User: What is the target, and where does the binder sit?

Reply: It is a Complex 1 LYR protein domain-containing protein from Oomycota. A 63-residue, three-helix minibinder lies against a largely helical face of it.

User: Here is the target: MSATGKLKGSVLQLYAQCLRSARRCPQWEQREMMKTYVQMKFRDEMNTQDPDRVRVLLADGREELERMNYYHSVYEAKQREKEAAAKGANTTATGKTKRPDNCPQCHATYPSEQANFCANCGTKRPESA

And the starting binder: QRSFLKALLSGKFSSAEEVLRAFRLVLEAAKARAEDDGEDASYSVFISLFIYRRMERMVERNQ

Folding the sequences together gives this model.
Amino acid sequence: MSATGKLKGSVLQLYAQCLRSARRCPQWEQREMMKTYVQMKFRDEMNTQDPDRVRVLLADGREELERMNYYHSVYEAKQREKEAAAKGANTTATGKTKRPDNCPQCHATYPSEQANFCANCGTKRPESA
Amino acid sequence: QRSFLKALLSGKFSSAEEVLRAFRLVLEAAKARAEDDGEDASYSVFISLFIYRRMERMVERNQ
Repeated sequence: MSATGKLKGSVLQLYAQCLRSARRCPQWEQREMMKTYVQMKFRDEMNTQDPDRVRVLLADGREELERMNYYHSVYEAKQREKEAAAKGANTTATGKTKRPDNCPQCHATYPSEQANFCANCGTKRPESA
Repeated sequence: QRSFLKALLSGKFSSAEEVLRAFRLVLEAAKARAEDDGEDASYSVFISLFIYRRMERMVERNQ
């Protein structure tokens, strides 16, 4: 396979990866917005004939994709934490004895349902009231 | 309507400048929604601003 053919394959691979990243936006407006940007950027850059310039553009594009995927991952991790907290509270209320909301030693309110230690006195949170 | 916004966002029927204006509308709608909603709306504003800035640079570069 020629050097030009390998470079074109790399461009198409990055393009597909960028479109997959666009689908990770949580709302349809941002999905369409990012998709449109990706399409226009690659159309503009596909007119570039210099192989060395194409390699620079690929490196830049990979870096931007990595950054965007990092932001998606941070957001998605926060969403998983929120979903786990909701299920944990629901499961605790339904399937297990609810953990106390207040420290049994100092009566300070725990800062979250996931807190395992009192923020005031350091006593370990009981697994059941 | 969504169909109209999708046509503008596609770039197939619009100049880069018209696409940038459509992106501005999406950004402003996301900001308005964030005033009333929580973290999902905040991420939508971030994404919209991030992409808007990059489109703006691309339009400027081509002038």

Mutated residues are the binder's, and the residues they touch are the target's. How should I read the answers?

Reply: All structures and binding changes here are computed predictions, not experimental observations. Each step is compared with the parent, the best design so far.

User: Take K6→E/I47→V/M58→L. K6 grazes W28 and E32, while on helix 3, I47 meets Q30 and M68, and M58 meets M40 and K41.

Reply: The predicted loss is large, so the parent stays. E6 rests on W28, V47 keeps both partners and L58 adds D44. Placing an acid near target E32 may be costly, though no mutation is isolated.

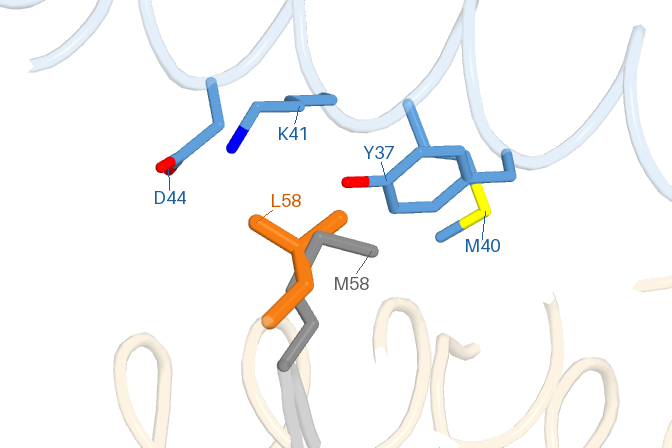
M58→L beside target M40, K41 and D44, with the old side chain gray, the new one orange and target residues blue. Throughout, dashed lines are the polar contacts of just the one model drawn; only those that persist from model to model count as bonds in the text.

User: And I51→L/M58→L? I51 lies against M33, M34 and Y37, and M58 against M40 and K41.

Reply: Predicted binding is essentially unchanged, and neither is kept. L51 gives up Y37 while L58 picks it up, so these hydrophobic swaps plausibly just redistribute the packing.

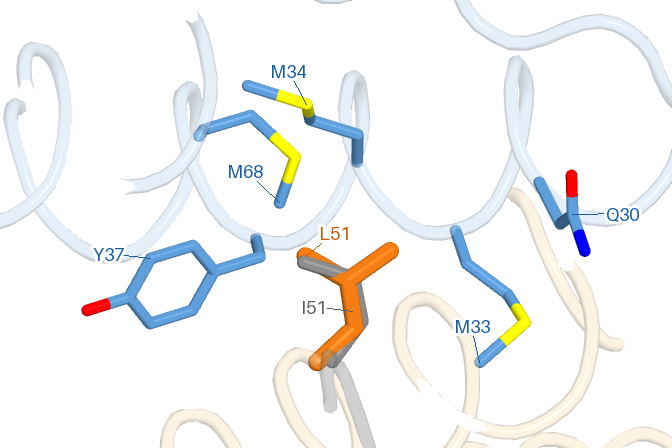
I51→L among target M33, M34 and Y37.

User: What about S10→I/A16→E/N62→G? S10 brushes T36 and Q39, A16 brushes M40, and N62 brushes D44.

Reply: The model sees little difference, and the parent stands. I10 and G62 make no lasting contact. E16 reaches M40 but nears the like-charged D44, effects that may cancel.

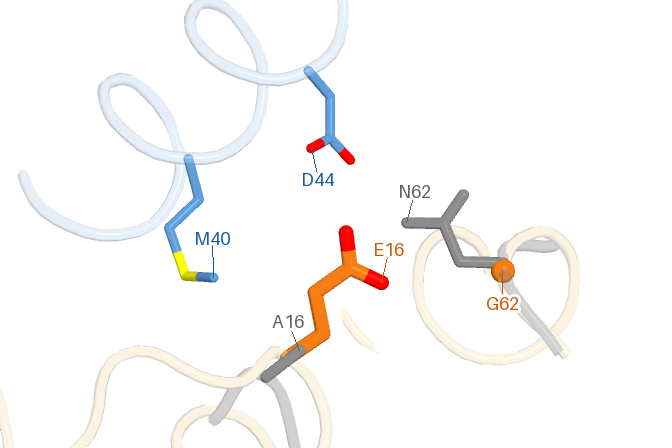
A16→E and N62→G near target M40 and D44.

User: Try K6→A/L9→N/Y52→Q. K6 skims W28 and E32, and Y52 skims M33. L9, on helix 1, contacts E32 and forms a backbone hydrogen bond with T36.

Reply: The modelled interface deteriorates sharply, and the set is dropped. A6 and N9 lose touch with the target, as binder R2 does with W28. Helix 1 may be loosening, and both variants lacking K6 fare badly.

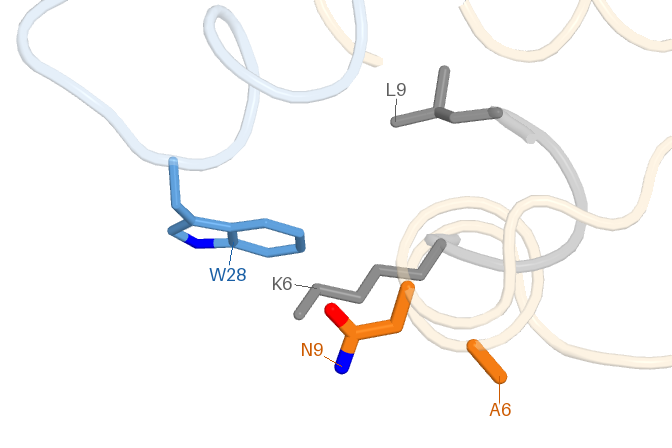
L9→N and K6→A near target W28, with the old binder laid onto the new pose.

User: How about L9→K/S44→A/I47→V/M58→L? L9 meets E32 and T36, S44 grazes P26, Q27 and Q30, I47 meets Q30 and M68, and M58 meets M40 and K41.

Reply: This is a predicted gain, and it becomes the parent. A44 settles against Q30, V47 keeps only Q30, L58 holds both partners, and K9 brushes W28 and E32. Alanine favors helices and lysine may suit the acidic E32, but the credit is shared. Since V47 and L58 are tolerated here, K6→E looks the likelier culprit in the first step.

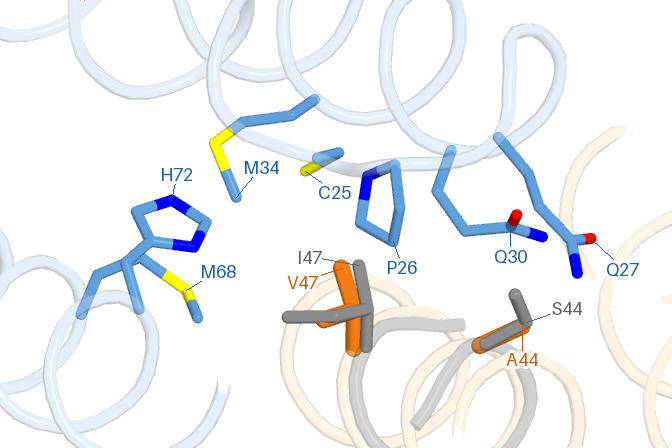
I47→V and S44→A around target Q27, Q30 and M68.

User: Consider S15→M/A41→N/R54→H. S15 has no steady partner and A41 skims Q27. R54 leans on Y37 and forms a salt bridge with E64.

Reply: Predicted binding is greatly reduced, so nothing carries forward. H54 keeps Y37 but offers E64 only a hydrogen bond. Shorter and mostly uncharged, histidine is probably a poor substitute for arginine beside this acid.

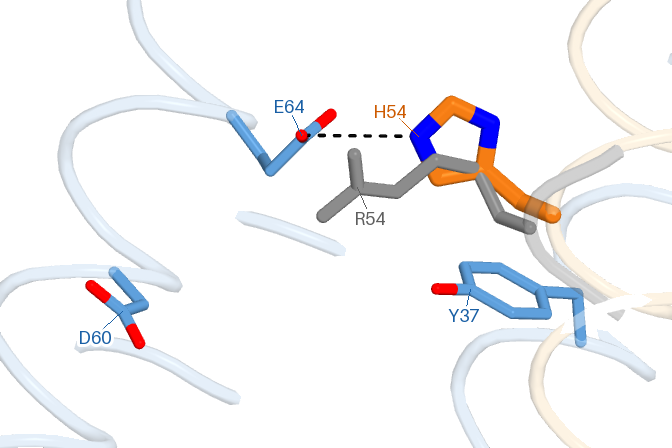
R54→H beside target Y37, D60 and E64.

User: What does F46→A/I51→L do? F46 rests on Y71, and I51 on M33, M34 and Y37.

Reply: The modelled interface improves, making this the parent. Both positions keep their partners, while binder V47 gains M68 and Y71, and binder F50 gains E64. Leucine at 51 was part of a neutral pair earlier, so removing the bulky ring may be what lets helix 3 sit closer.

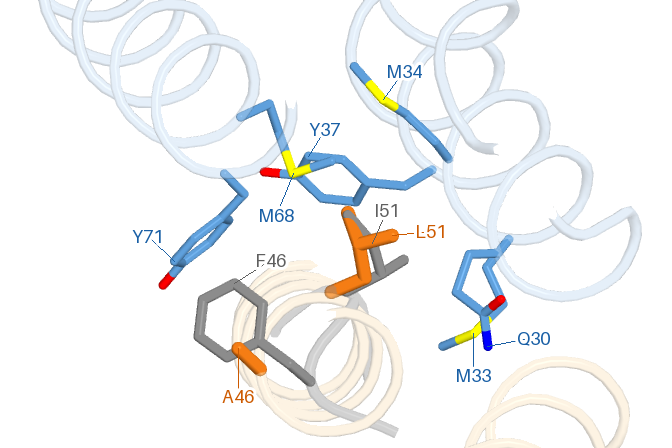
I51→L and F46→A with target M33, M34, Y37 and Y71.

User: Now A44→K/L51→I/R54→Y. A44 lightly touches Q27 and Q30, and L51 meets M33, M34 and Y37. R54 contacts Y37 and now bridges both D60 and E64.

Reply: This is far less likely to bind, by the model, which cannot place it reliably, and it is discarded. Isoleucine served at 51 before, so suspicion falls on tyrosine's missing charge or lysine's bulk.

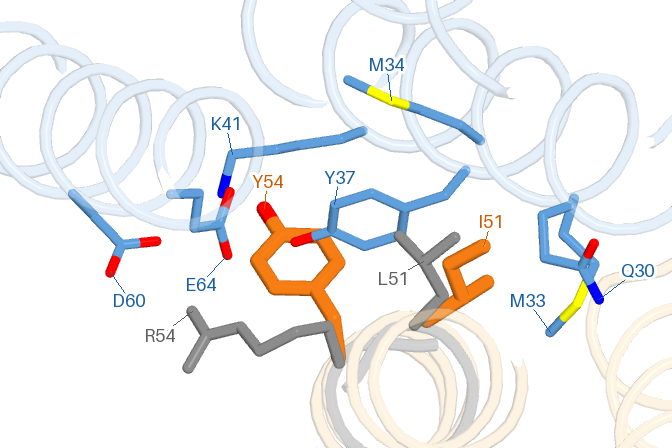
R54→Y and L51→I near target M33, Y37, D60 and E64, with the variant laid onto the earlier design's pose.

User: And L8→R/R33→L/N62→H? L8 lies against E32 and M33, R33 grazes Q27, and N62 hydrogen-bonds to D44.

Reply: The set is predicted to diminish binding greatly and is not kept. The binder shifts: R8 pairs with E32 and hydrogen-bonds to T36 and Q39, L33 reaches F117 and K124, and H62 retains D44. These contacts may not repay what is lost, including binder R54's bridge to D60 and the hold of binder A46 and V47 on Y71.

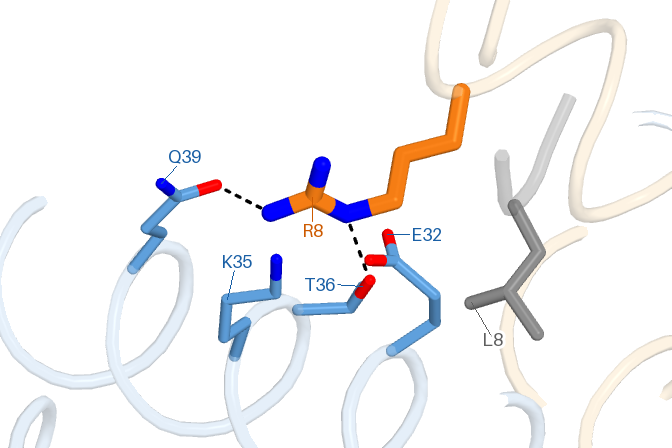
L8→R near target E32, T36 and Q39, with the old binder laid onto the new pose.

User: What of V19→I/M55→K? V19, on helix 2, touches M40, and M55 touches Y37 and M40.

Reply: A large predicted loss leaves the parent in place. No dependable pose emerges. Lysine would push a charge into a hydrophobic patch, which seems more disruptive than isoleucine's extra carbon.

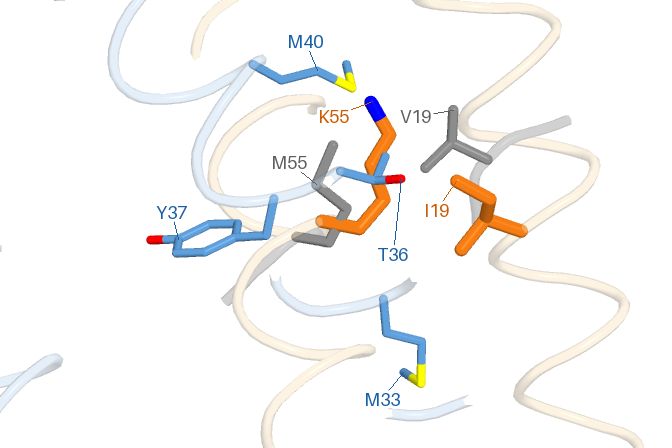
M55→K and V19→I near target Y37 and M40, with the variant laid onto the earlier design's pose.

User: Take K9→L/Y43→G/L51→H/R61→K. K9 rests on W28, L51 meets M33, M34 and Y37, and R61 sits near the like-charged K41 and R53. Y43 nestles among P26, Y71, H72 and Y75, hydrogen-bonding to H72.

Reply: Predicted binding falls steeply, with no trustworthy pose, and the parent remains. Glycine would empty an aromatic pocket and weaken the helix, while histidine would bring polarity between methionines. Either could be enough.

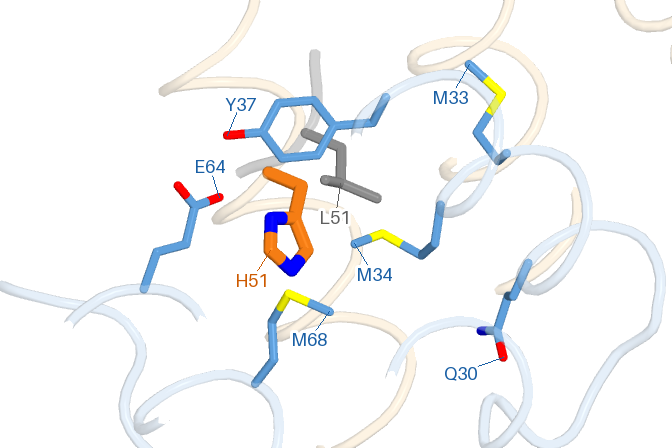
L51→H among target M33, M34 and Y37.

User: How does L51→A/N62→D fare? L51 spans M33, M34 and Y37, and N62 hydrogen-bonds to D44.

Reply: It is less likely to bind, by the model, so it is set aside. A51 reaches only M33, and D62 faces D44 with a like charge. Poorer filling and repulsion probably both contribute.

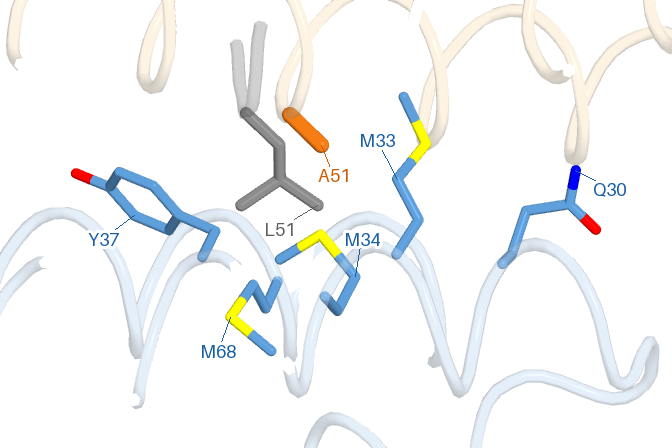
L51→A beside target M33, M34 and Y37.

User: Try L8→F/F23→L/Y43→F. L8 meets E32 and M33, F23 on helix 2 covers M33, T36 and Y37, and Y43 hydrogen-bonds to H72 in its pocket.

Reply: The modelled interface deteriorates badly, leaving no credible pose, and the parent holds. F43 lacks the hydroxyl for hydrogen bonding, L23 offers less surface, and F8 may crowd its neighbors. Their effects cannot be separated.

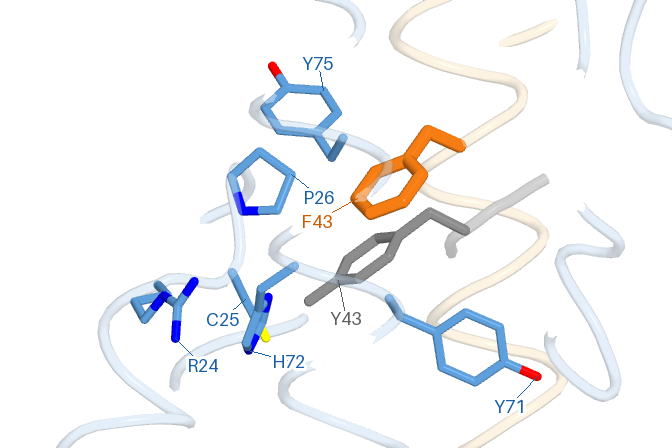
Y43→F among target P26, Y71, H72 and Y75.

User: And V19→L/F23→M/M55→F/R61→Y? V19 touches M40, F23 covers M33, T36 and Y37, M55 meets Y37 and M40, and R61 is near K41 and R53.

Reply: The predicted loss is severe, and all four are dropped. The model finds no convincing placement. The side chains at 19, 23 and 55 stay hydrophobic, which suggests that shape also matters on this patch.

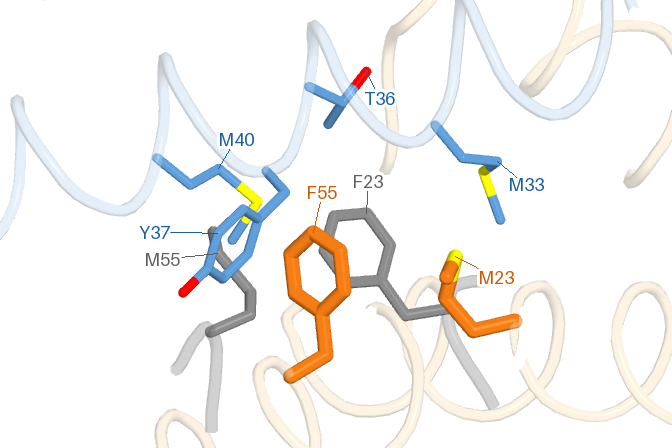
M55→F and F23→M against target M33, T36, Y37 and M40.

User: What about L5→M/R33→M/L58→Q? L5 skims W28, R33 skims Q27, and L58 lies on Y37, M40 and K41.

Reply: Predicted binding is much reduced, the pose is uncertain, and the parent stays. Polar glutamine may suit that surface less than leucine or methionine, although both variants lacking R33 also fare badly.

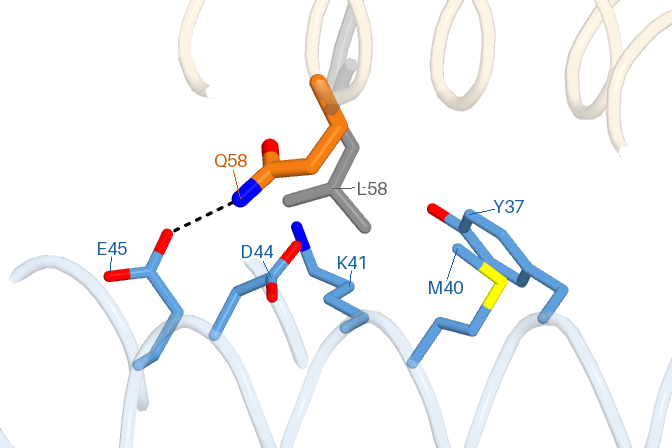
L58→Q near target Y37, M40 and K41.

User: Consider F23→L/V26→R/Y43→F. F23 covers M33, T36 and Y37, V26 meets E29 and M33, and Y43 sits against H72 and its neighbors.

Reply: This is much less likely to bind, by the model, and is discarded without a reliable pose. F23→L and Y43→F recur together, casting suspicion on that pair, though arginine may also fit poorly beside M33.

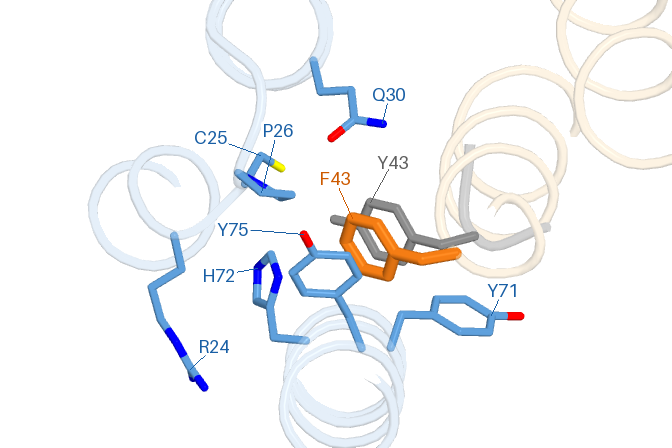
Y43→F with target P26, Y71, H72 and Y75.

User: Now Q1→N/R21→E/D37→E. Q1 is at the tip and the others are on helix 2, none with a steady target contact.

Reply: These are predicted to boost binding, and they form the new parent. The new residues also stay clear of the target. Elsewhere, binder L49 gains C121 and M55 gains T36, while L51 loses Y37. The contacts do not explain the gain, which might reflect the binder's charge or helix stability.

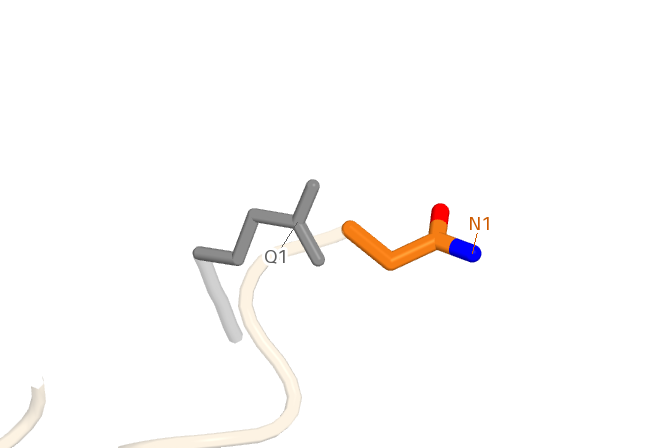
Q1→N, with the old binder laid onto the new pose and no target residue close enough to draw.

User: What does L8→V/L49→Y/R54→L/L58→S do? L8 meets E32 and M33, L49 meets N120 and C121, R54 bridges D60 and E64, and L58 lies on Y37, M40 and K41.

Reply: Predicted binding drops heavily, with no settled pose, so the parent is retained. Leucine at 54 cannot form salt bridges and serine at 58 offers little packing. Both are plausible causes.

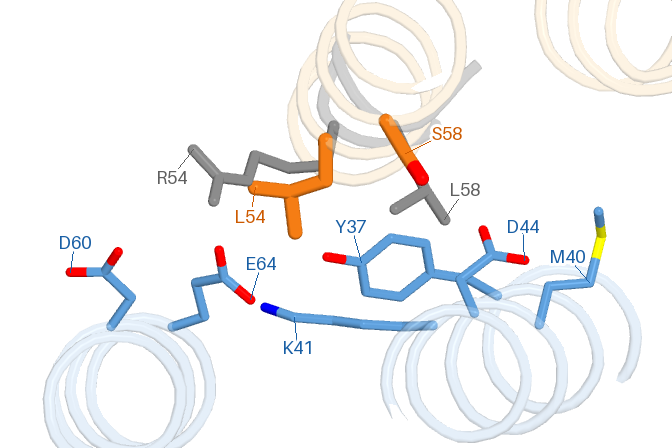
R54→L and L58→S near target Y37, M40, D60 and E64.

User: And A29→Q/L49→E? A29 has no steady partner, and L49 rests on N120 and C121 in a target loop.

Reply: Predicted binding is about the same, so neither is adopted. Q29 grazes E29 and E49 leaves the loop, suggesting that this contact is dispensable.

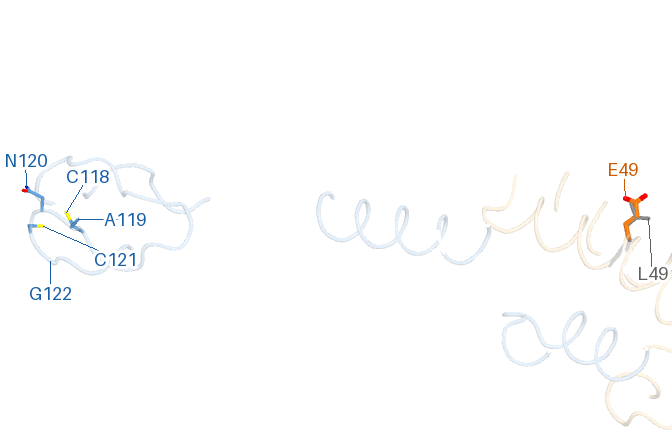
L49→E beside target N120 and C121.

User: Which design is best overall?

Reply: The parent carrying Q1→N/L9→K/R21→E/S44→A/D37→E/F46→A/I47→V/I51→L/M58→L. The model is confident in its interface and rates it far more likely to bind than the start.

Its sequence is: NRSFLKALKSGKFSSAEEVLEAFRLVLEAAKARAEDEGEDASYAVAVSLFLYRRMERLVERNQ

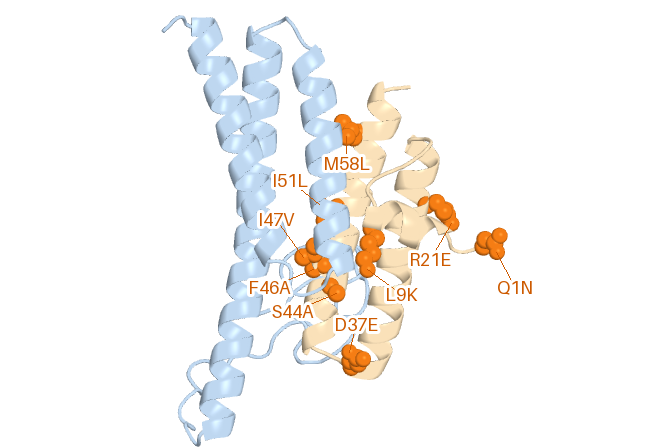
The whole final complex, with the target pale blue, the binder pale orange and side chains that differ from the start as orange spheres.

User: So what does this target want from a binder?

Reply: The predictions favor a well-fitted hydrophobic face over target M33, M34, T36, Y37 and M40. The binder supplies it with L8, V19, F23, V26, M55, leucine or isoleucine at 51, and leucine or methionine at 58.

They also favor binder Y43 in the pocket of target P26, Y71, H72 and Y75, R54 against target D60 and E64, and N62 beside target D44. Small side chains at binder 44, 46 and 47 appear to help helix 3 lie close to target Q30, M68 and Y71, while position 49 seems more forgiving.

The things to avoid are polar or undersized residues in the hydrophobic face, loss of the charge at binder 54 or the tyrosine at 43, and perhaps acids at binder 6 and 62, near the target's own. Because every step combines mutations, each of these preferences remains an inference.